# An antibody Fv at the surface of a DUF3954 protein

The target was a DUF3954 domain-containing protein from Bacillaceae: MNNKKLVLPKKETIDLTENATYVVSDGKLEKLPMPRTGYGEHVVEWLGGHMHKSVNTEVKKAVRNE

The starting Fv, numbered sequentially along each chain: VH: EVQLVESGGGVVQPGGSLRLSCAVSGFTISDYDMHWVRQAPGKGLDWVSLISKGHGDSYYADSVKGRFTISRDSSKNSLYLQMNSLRTEDTALYYCAKNGEDDEENSVEYFDIWGQGTMVTVSS VL: DIQMTQSPSSLSASVGDRVTITCRASQSVKIVLNWYQQKPGKAPKLLIYVANKLQSGVPSRFSGSGSGTDFTLTISSLQPEDFATYYCQQSFRTPDTFGPGTKVDIK

In silico complex, binder last:
């Protein structure tokens, strides 16, 4: 008996030592890198069960001297 | 060279139908979200519809939902808008528009290439 | 739907002037705000995307700024070819919506 894989689920390896958001849609893995400032948001709009938009916003914190 | 050329506009009575075409050259139509945007004479811009890259899911402005159908034909590299049950308020210049490239940070809509438009007049 | 407004609705300016156009959204669109230029009889042309990114081939006198609900398009030194109507567009939430336009005329 041949033990070759006939059909494989789509799988990917991600680096758990790297902070990021990962989105899976339509058999593709999309990496949304952490905002460069370390503060911010990732926003994903889904339309009809598919990822349509992704937005990376950075927040620049004001420094308060008190 | 990237080009979008719309055609199929004309004059119809209310309740009539038209089919608009947008011939695409310089890129593969299914690699980008494609849009229809209209502009009534002397008025601003009004988003009408999109067909998504890849699978080709379709989305519509509420004002045209159920009356208009966006589609594409990859073999002809063309975008279409089937317009049924036309109303006088649908009178406009209709543009097809290409979504711009994603960047490292964002995958969002902005229209980097537009056609010249085709005029649709709905009058009794 | 997210409503967009623009101010002013029209302005008159001379070549060399600094021109500022504002765009306001009815709710936050984060940074997903684009600017287009349209000349009579022509299709719109993309100037700025994602608040402040300059489209390839657009002169550096054009710049965009803002986030959330308030956005600005600035032309640092107006040129003869810049007399046109300018539209903002939010594309943060489907359906996309455009501002009503700002017409820049010759003084």

All structures and binding effects described here were computed, not measured.

## CDR-H2 and the light-chain loops

Against the starting design, the first reference, a variant combining heavy-chain p.Asp57Asn and p.Tyr59Glu with light-chain p.Phe92Val was predicted to lose on binding. In CDR-H2, Asp57 had hydrogen-bonded to target His50, and Tyr59 had rested on target Leu47 while bonding to its backbone. In CDR-L3, Phe92 had covered target Val43 and Val55. The variant could not be placed reliably, so the loss of two rings from hydrophobic surfaces was only a plausible cause.

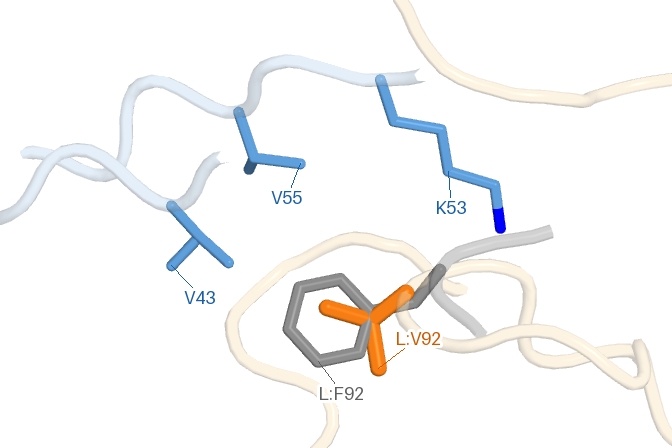
Light-chain p.Phe92Val is shown with the old side chain gray, the new one orange, and target Val43, Lys53 and Val55 blue. Each close-up shows one of several predicted models, with close polar atoms joined by dashes; only those that persist from model to model count as bonds in the text.

In this binder, heavy-chain p.Asp57Tyr and p.Glu105Tyr with light-chain p.Ile31Asn boosted predicted binding, and the variant became the reference. Heavy-chain Tyr57 lay against target His50 and His52, hydrogen-bonding to His52 and the Met51 backbone. In CDR-H3, Tyr105 traded a salt bridge with target Arg36 for packing across Pro33, Arg36 and Asn56. The broad rings perhaps outweighed the losses: light-chain Asn31 only grazed target Thr57, where isoleucine had packed, heavy-chain His55 lost its bond to target Asp26, and heavy-chain Glu109 stopped packing against target Lys53.

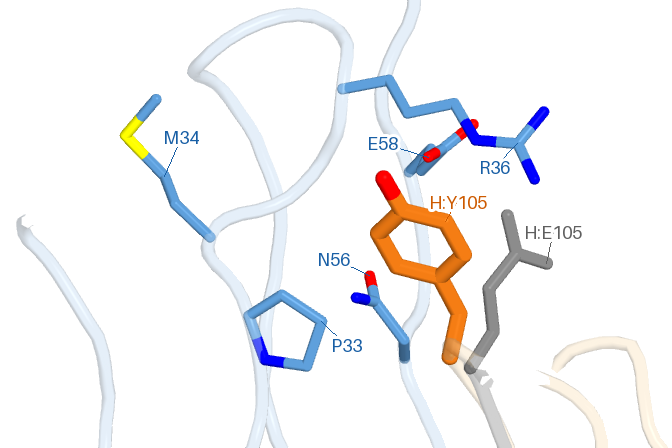
Heavy-chain p.Glu105Tyr is shown with target Pro33, Arg36 and Asn56.

The computed effect of heavy-chain p.Glu104Pro with light-chain p.Lys30Arg on binding was positive, and both mutations were carried forward. The contacts explained little. Heavy-chain residue 104 merely brushed target Pro33 before and after, while Arg30 in CDR-L1 kept the salt bridge to target Glu41 without lysine's packing against Thr57. Proline may have stiffened CDR-H3, but neither mutation was tested alone.

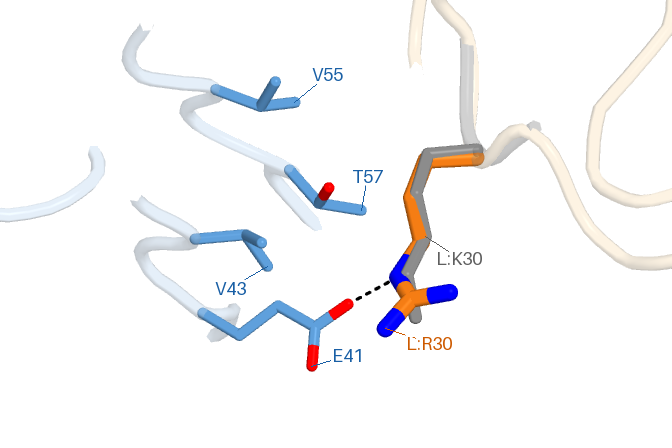
Light-chain p.Lys30Arg appears with target Glu41 and Thr57.

A variant with heavy-chain p.Tyr59Ile and light-chain p.Thr94Glu was set against this new reference, and its modelled binding was far inferior. Light-chain Thr94 had hydrogen-bonded to both Glu45 and Lys53 of the target. Glutamate formed a salt bridge with that lysine but brought its negative charge close to Glu45, a probable penalty. Heavy-chain Ile59 still met target Leu47, although nearby Tyr57 lost its bond to the target's Met51 backbone.

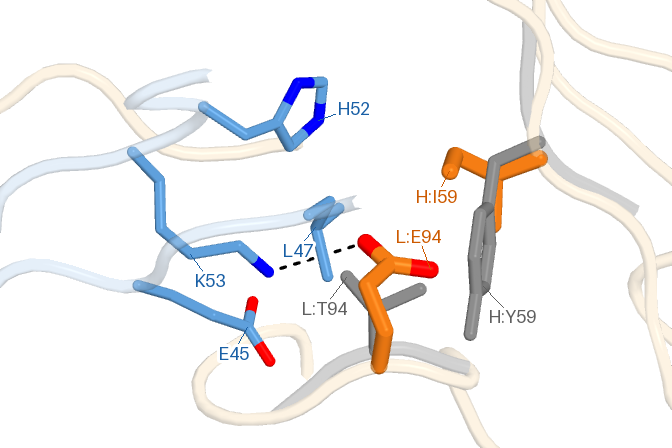
Light-chain p.Thr94Glu and heavy-chain p.Tyr59Ile appear with target Glu45, Leu47 and Lys53.

## CDR-H3 along the target strand

Next came heavy-chain p.Tyr105Gln and p.Asn106Leu with light-chain p.Arg93Lys, and the computed verdict was an impaired binder. Heavy-chain Gln105 hydrogen-bonded to target Asn56 but gave up the ring's contacts with Pro33 and Arg36. Its neighbor Leu106 exchanged a bond to the target's Asn56 backbone for packing against Val55, while light-chain residue 93 remained peripheral. The new contacts apparently did not repay those lost.

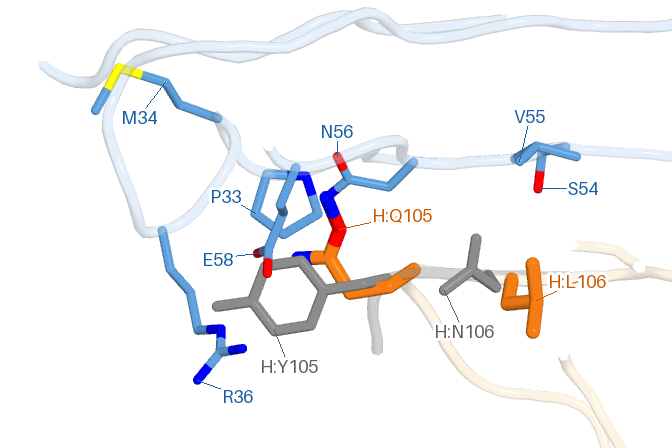
Heavy-chain p.Tyr105Gln and p.Asn106Leu are drawn with target Pro33, Arg36, Val55 and Asn56.

Against the reference, the heavy-chain reversions p.Tyr57Asp and p.Tyr105Glu were expected to lose heavily on binding. Asp57 engaged target His50 but no longer Met51 or His52. Glu105 retained packing only against target Asn56 and sat near the like-charged Glu58, without recovering the original salt bridge. Because light-chain Asn31 stayed in place, this comparison supported the value of the tyrosines as a pair, though it could not separate them.

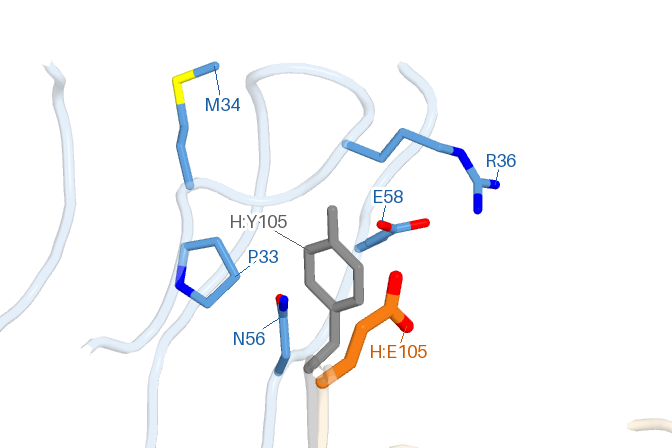
Heavy-chain p.Tyr105Glu is drawn with target Pro33, Arg36, Asn56 and Glu58.

In this binder, heavy-chain p.Tyr105Leu and p.Ser107Trp with light-chain p.Phe92Tyr sharply reduced predicted binding. Heavy-chain Leu105 reached target Asn56 but not Pro33 or Arg36. In the same loop, Trp107 kept serine's main-chain bond to target Ser54 and added packing against Glu30, Leu32 and Met51. Light-chain Tyr92 covered the same target valines as phenylalanine. The extra packing did not rescue the variant, which may have suffered from the missing ring at 105 or the bulk at 107.

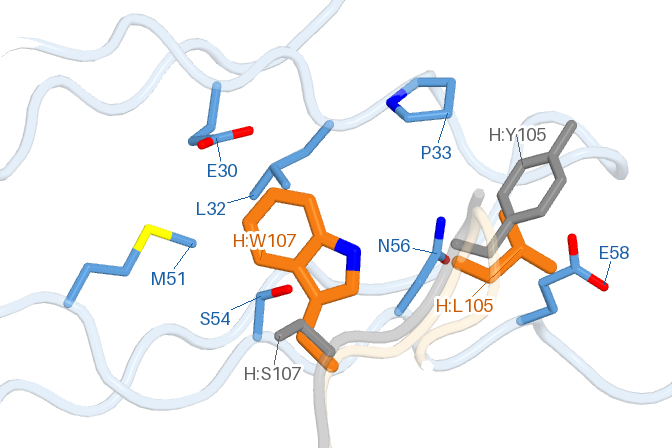
Heavy-chain p.Tyr105Leu and p.Ser107Trp are shown with target Glu30, Leu32, Pro33, Met51, Ser54 and Asn56.

The predicted effect of heavy-chain p.Tyr57Asp and p.Tyr105Lys with light-chain p.Arg30Lys was strongly negative. No trustworthy bound arrangement emerged, leaving the new contacts unknown. The variant removed the rings that had covered the target's histidine pair and its Pro33 and Arg36 patch, and replaced the arginine paired with target Glu41. Alongside heavy-chain Asp57, neither charge at position 105 had proved an adequate substitute.

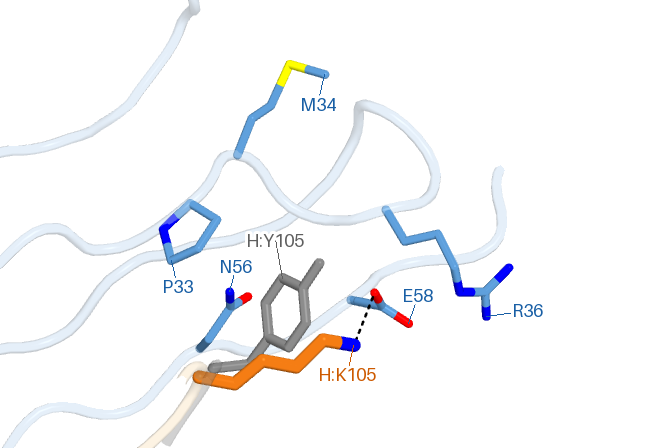
Heavy-chain p.Tyr105Lys appears with target Pro33, Arg36, Asn56 and Glu58.

When heavy-chain p.Ser107Glu with light-chain p.Ser91Trp was set against the reference, modelled binding was inferior. Heavy-chain Glu107 still bonded to the backbone of target Ser54, but the pairing of main chains was gone, and its carboxylate approached target Glu30, suggesting repulsion. Light-chain Trp91 kept its backbone bond to target Lys53 and added packing there, while light-chain Thr94 lost its bond to that lysine.

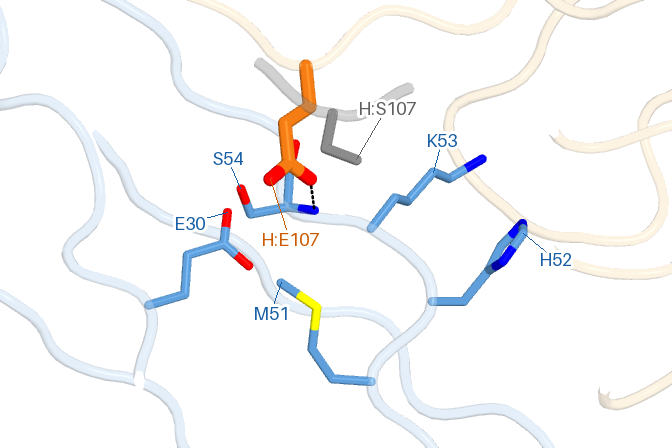
Heavy-chain p.Ser107Glu is shown with target Glu30 and Ser54.

For heavy-chain p.Asn106Ala and p.Ser107Thr with light-chain p.Arg93His, the predicted verdict was a weaker binder. Heavy-chain Ala106 lacked the amide that had bonded to the backbone of target Asn56. Adjacent Thr107 preserved the main-chain pairing with target Ser54 and added another bond to it, and light-chain His93 stayed at the margin. The missing amide was a reasonable suspect, since both variants replacing Asn106 fell behind, but each carried other mutations.

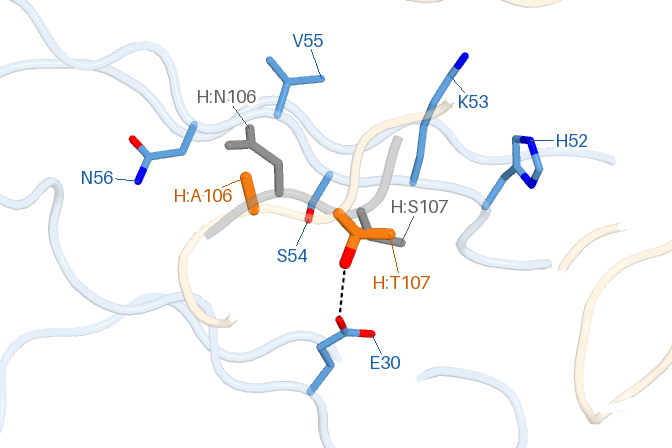
Heavy-chain p.Ser107Thr and p.Asn106Ala are drawn with target Ser54, Val55 and Asn56.

## Around target His52 and Lys53

Against the reference, heavy-chain p.Asp102Asn and p.Glu109Asp with light-chain p.Leu33Val were predicted to win on binding, and all three were retained. The shorter heavy-chain Asp109 kept the hydrogen bond to target His52 and the salt bridge to Lys53, though not the packing against His52. The other two positions made no lasting target contact before or after. Elsewhere in CDR-H3, Pro104 settled onto target Pro33 and Tyr105 gained a main-chain bond to target Asn56. The loop may have seated better, although no single mutation could be credited.

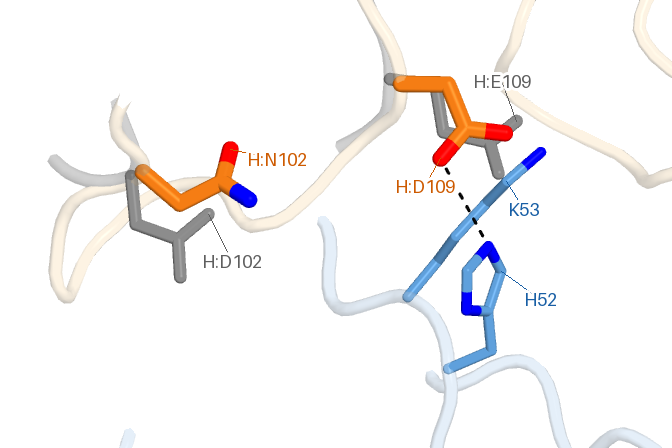
Heavy-chain p.Glu109Asp and p.Asp102Asn appear with target His52 and Lys53.

In this updated reference, heavy-chain p.Leu50Ala with light-chain p.Thr94Lys greatly reduced computed binding. In CDR-H2, Ala50 fell short of target His52, where leucine had packed. Light-chain Lys94 reached that histidine but surrendered threonine's side-chain bonds to target Glu45 and Lys53. Heavy-chain Tyr57 exchanged its bonds to target Met51 and His52 for contact with Asp26, and the light chain's own Lys53 came near the like-charged target Arg36. The disturbance thus seemed to spread beyond the mutated sites.

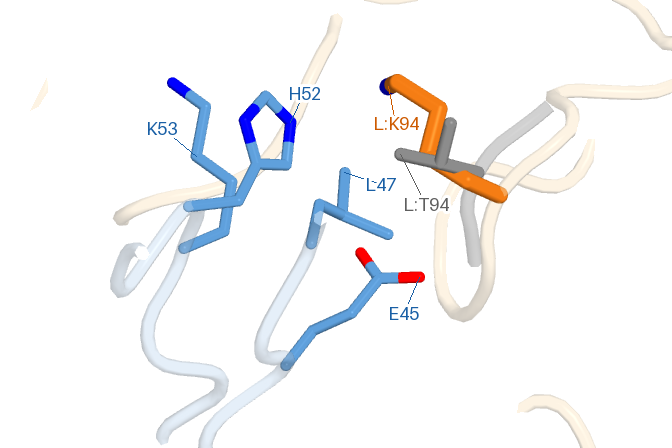
Light-chain p.Thr94Lys is shown with target Glu45, Leu47, His52 and Lys53.

The modelled effect of heavy-chain p.Tyr105Glu with light-chain p.Arg93Asn and p.Thr94Tyr was severely negative. The complex was too uncertain for new contacts to be read. Light-chain Arg93 had hardly engaged the target, so the likelier causes were the loss of the heavy-chain Tyr105 ring and the placement of a large side chain where light-chain Thr94 had linked target Glu45 and Lys53.

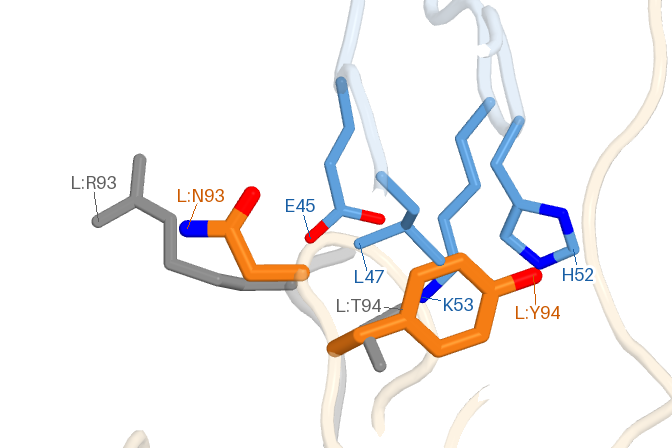
Light-chain p.Thr94Tyr and p.Arg93Asn, laid onto the earlier design's pose, appear with target Glu45, Leu47, His52 and Lys53.

A variant carrying heavy-chain p.Leu50Arg and p.Tyr57Gly with light-chain p.Asn31His was compared with the reference, and its predicted binding was much poorer. Heavy-chain Arg50 maintained packing against target His52 and added a hydrogen bond, while light-chain His31 only skimmed the target. Heavy-chain Gly57, having no side chain, forfeited all of tyrosine's contacts with target His50, Met51 and His52, plausibly the main cost.

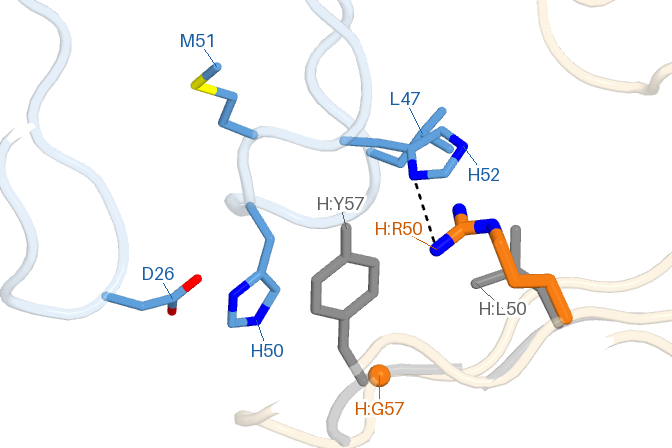
Heavy-chain p.Tyr57Gly and p.Leu50Arg are drawn with target His50, Met51 and His52.

For heavy-chain p.Leu50Tyr with p.Tyr57Met, the computed verdict was a badly impaired binder. Tyr50 lay against target Leu47 and His52 and hydrogen-bonded to the latter. Met57 retained only packing against target His50, having neither ring nor hydroxyl. A tyrosine elsewhere in CDR-H2 apparently could not stand in for the one at 57.

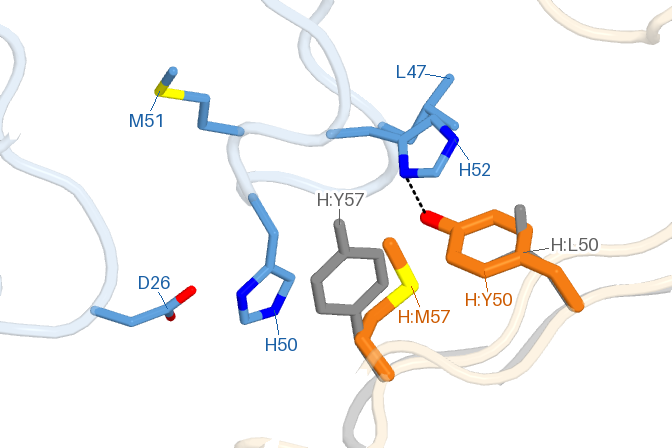
Heavy-chain p.Tyr57Met and p.Leu50Tyr are shown with target Leu47, His50, Met51 and His52.

## The surfaces at target Val55 and Leu47

Against the reference, light-chain p.Val32Leu with p.Ser91Leu was expected to lose on binding by a wide margin. Each position kept its contact, Leu32 resting on target Val55 and the Leu91 backbone bonding to target Lys53. However, light-chain Phe92 no longer packed against Val55. The two larger side chains may have crowded a patch that was already well filled.

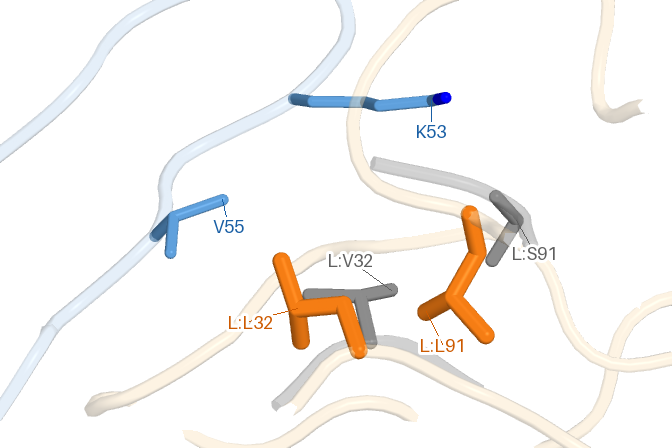
Light-chain p.Val32Leu and p.Ser91Leu appear with target Lys53 and Val55.

In this binder, heavy-chain p.Asp33His with p.Tyr59Arg reduced predicted binding. In CDR-H1, His33 packed against target His52, which aspartate had scarcely reached. Arg59 still lay on target Leu47, but heavy-chain Tyr57 lost its bond to the target's Met51 backbone. The same bond had vanished in the variant containing Ile59, hinting that Tyr59 helped to position Tyr57.

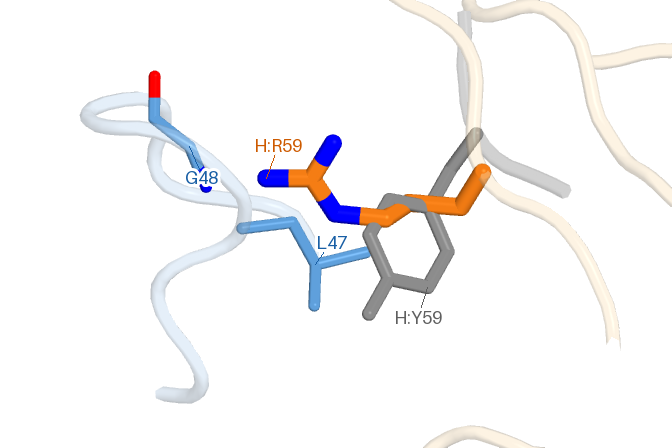
Heavy-chain p.Tyr59Arg is drawn with target Leu47 and Gly48.

## The interface as a whole

The best design carried heavy-chain p.Asp57Tyr, p.Asp102Asn, p.Glu104Pro, p.Glu105Tyr and p.Glu109Asp, with light-chain p.Lys30Arg, p.Ile31Asn and p.Leu33Val. It was predicted to bind far better than the starting design, and its interface was modelled with moderate confidence.

Its sequence was: VH: EVQLVESGGGVVQPGGSLRLSCAVSGFTISDYDMHWVRQAPGKGLDWVSLISKGHGYSYYADSVKGRFTISRDSSKNSLYLQMNSLRTEDTALYYCAKNGENDPYNSVDYFDIWGQGTMVTVSS VL: DIQMTQSPSSLSASVGDRVTITCRASQSVRNVVNWYQQKPGKAPKLLIYVANKLQSGVPSRFSGSGSGTDFTLTISSLQPEDFATYYCQQSFRTPDTFGPGTKVDIK

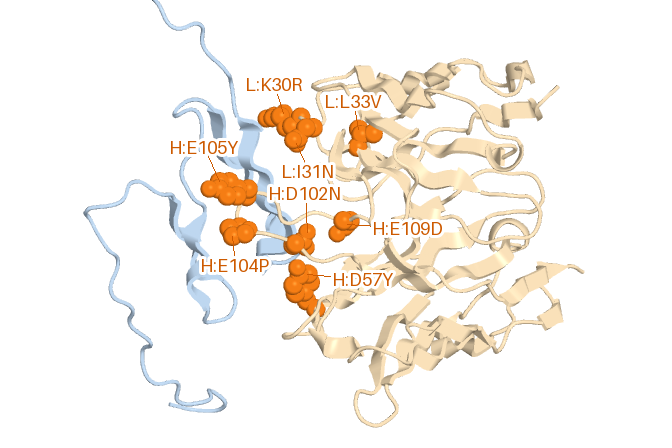
The whole final complex is shown with the target pale blue, the binder pale orange, and side chains differing from the start as orange spheres.

In the heavy chain, the predictions favored tyrosine at 57, against target His50 and His52, and at 105, across target Pro33, Arg36 and Asn56. Leu50 and Tyr59 supplied further packing against target His52 and Leu47, respectively. The favored CDR-H3 placed Pro104 on target Pro33, used compact, polar Asn106 and Ser107 to follow the target's backbone, and offered a short acid, Asp109, to target His52 and Lys53.

In the light chain, they favored a positive residue at 30, here arginine, opposite target Glu41, and a close hydrophobic fit of Val32 and Phe92 over target Val55. Small, neutral Thr94 suited the site between the opposite charges of target Glu45 and Lys53, with light-chain Asp96 and the Ser91 backbone also holding that lysine.

The predictions disfavored variants that removed the interface tyrosines, brought acids close to target Glu30, Glu45 or Glu58, or enlarged heavy-chain 107 or light-chain 32, 91 and 94. Because mutations always came in groups, these preferences remained inferences, but added contacts repeatedly failed to improve predicted binding when established ones were lost.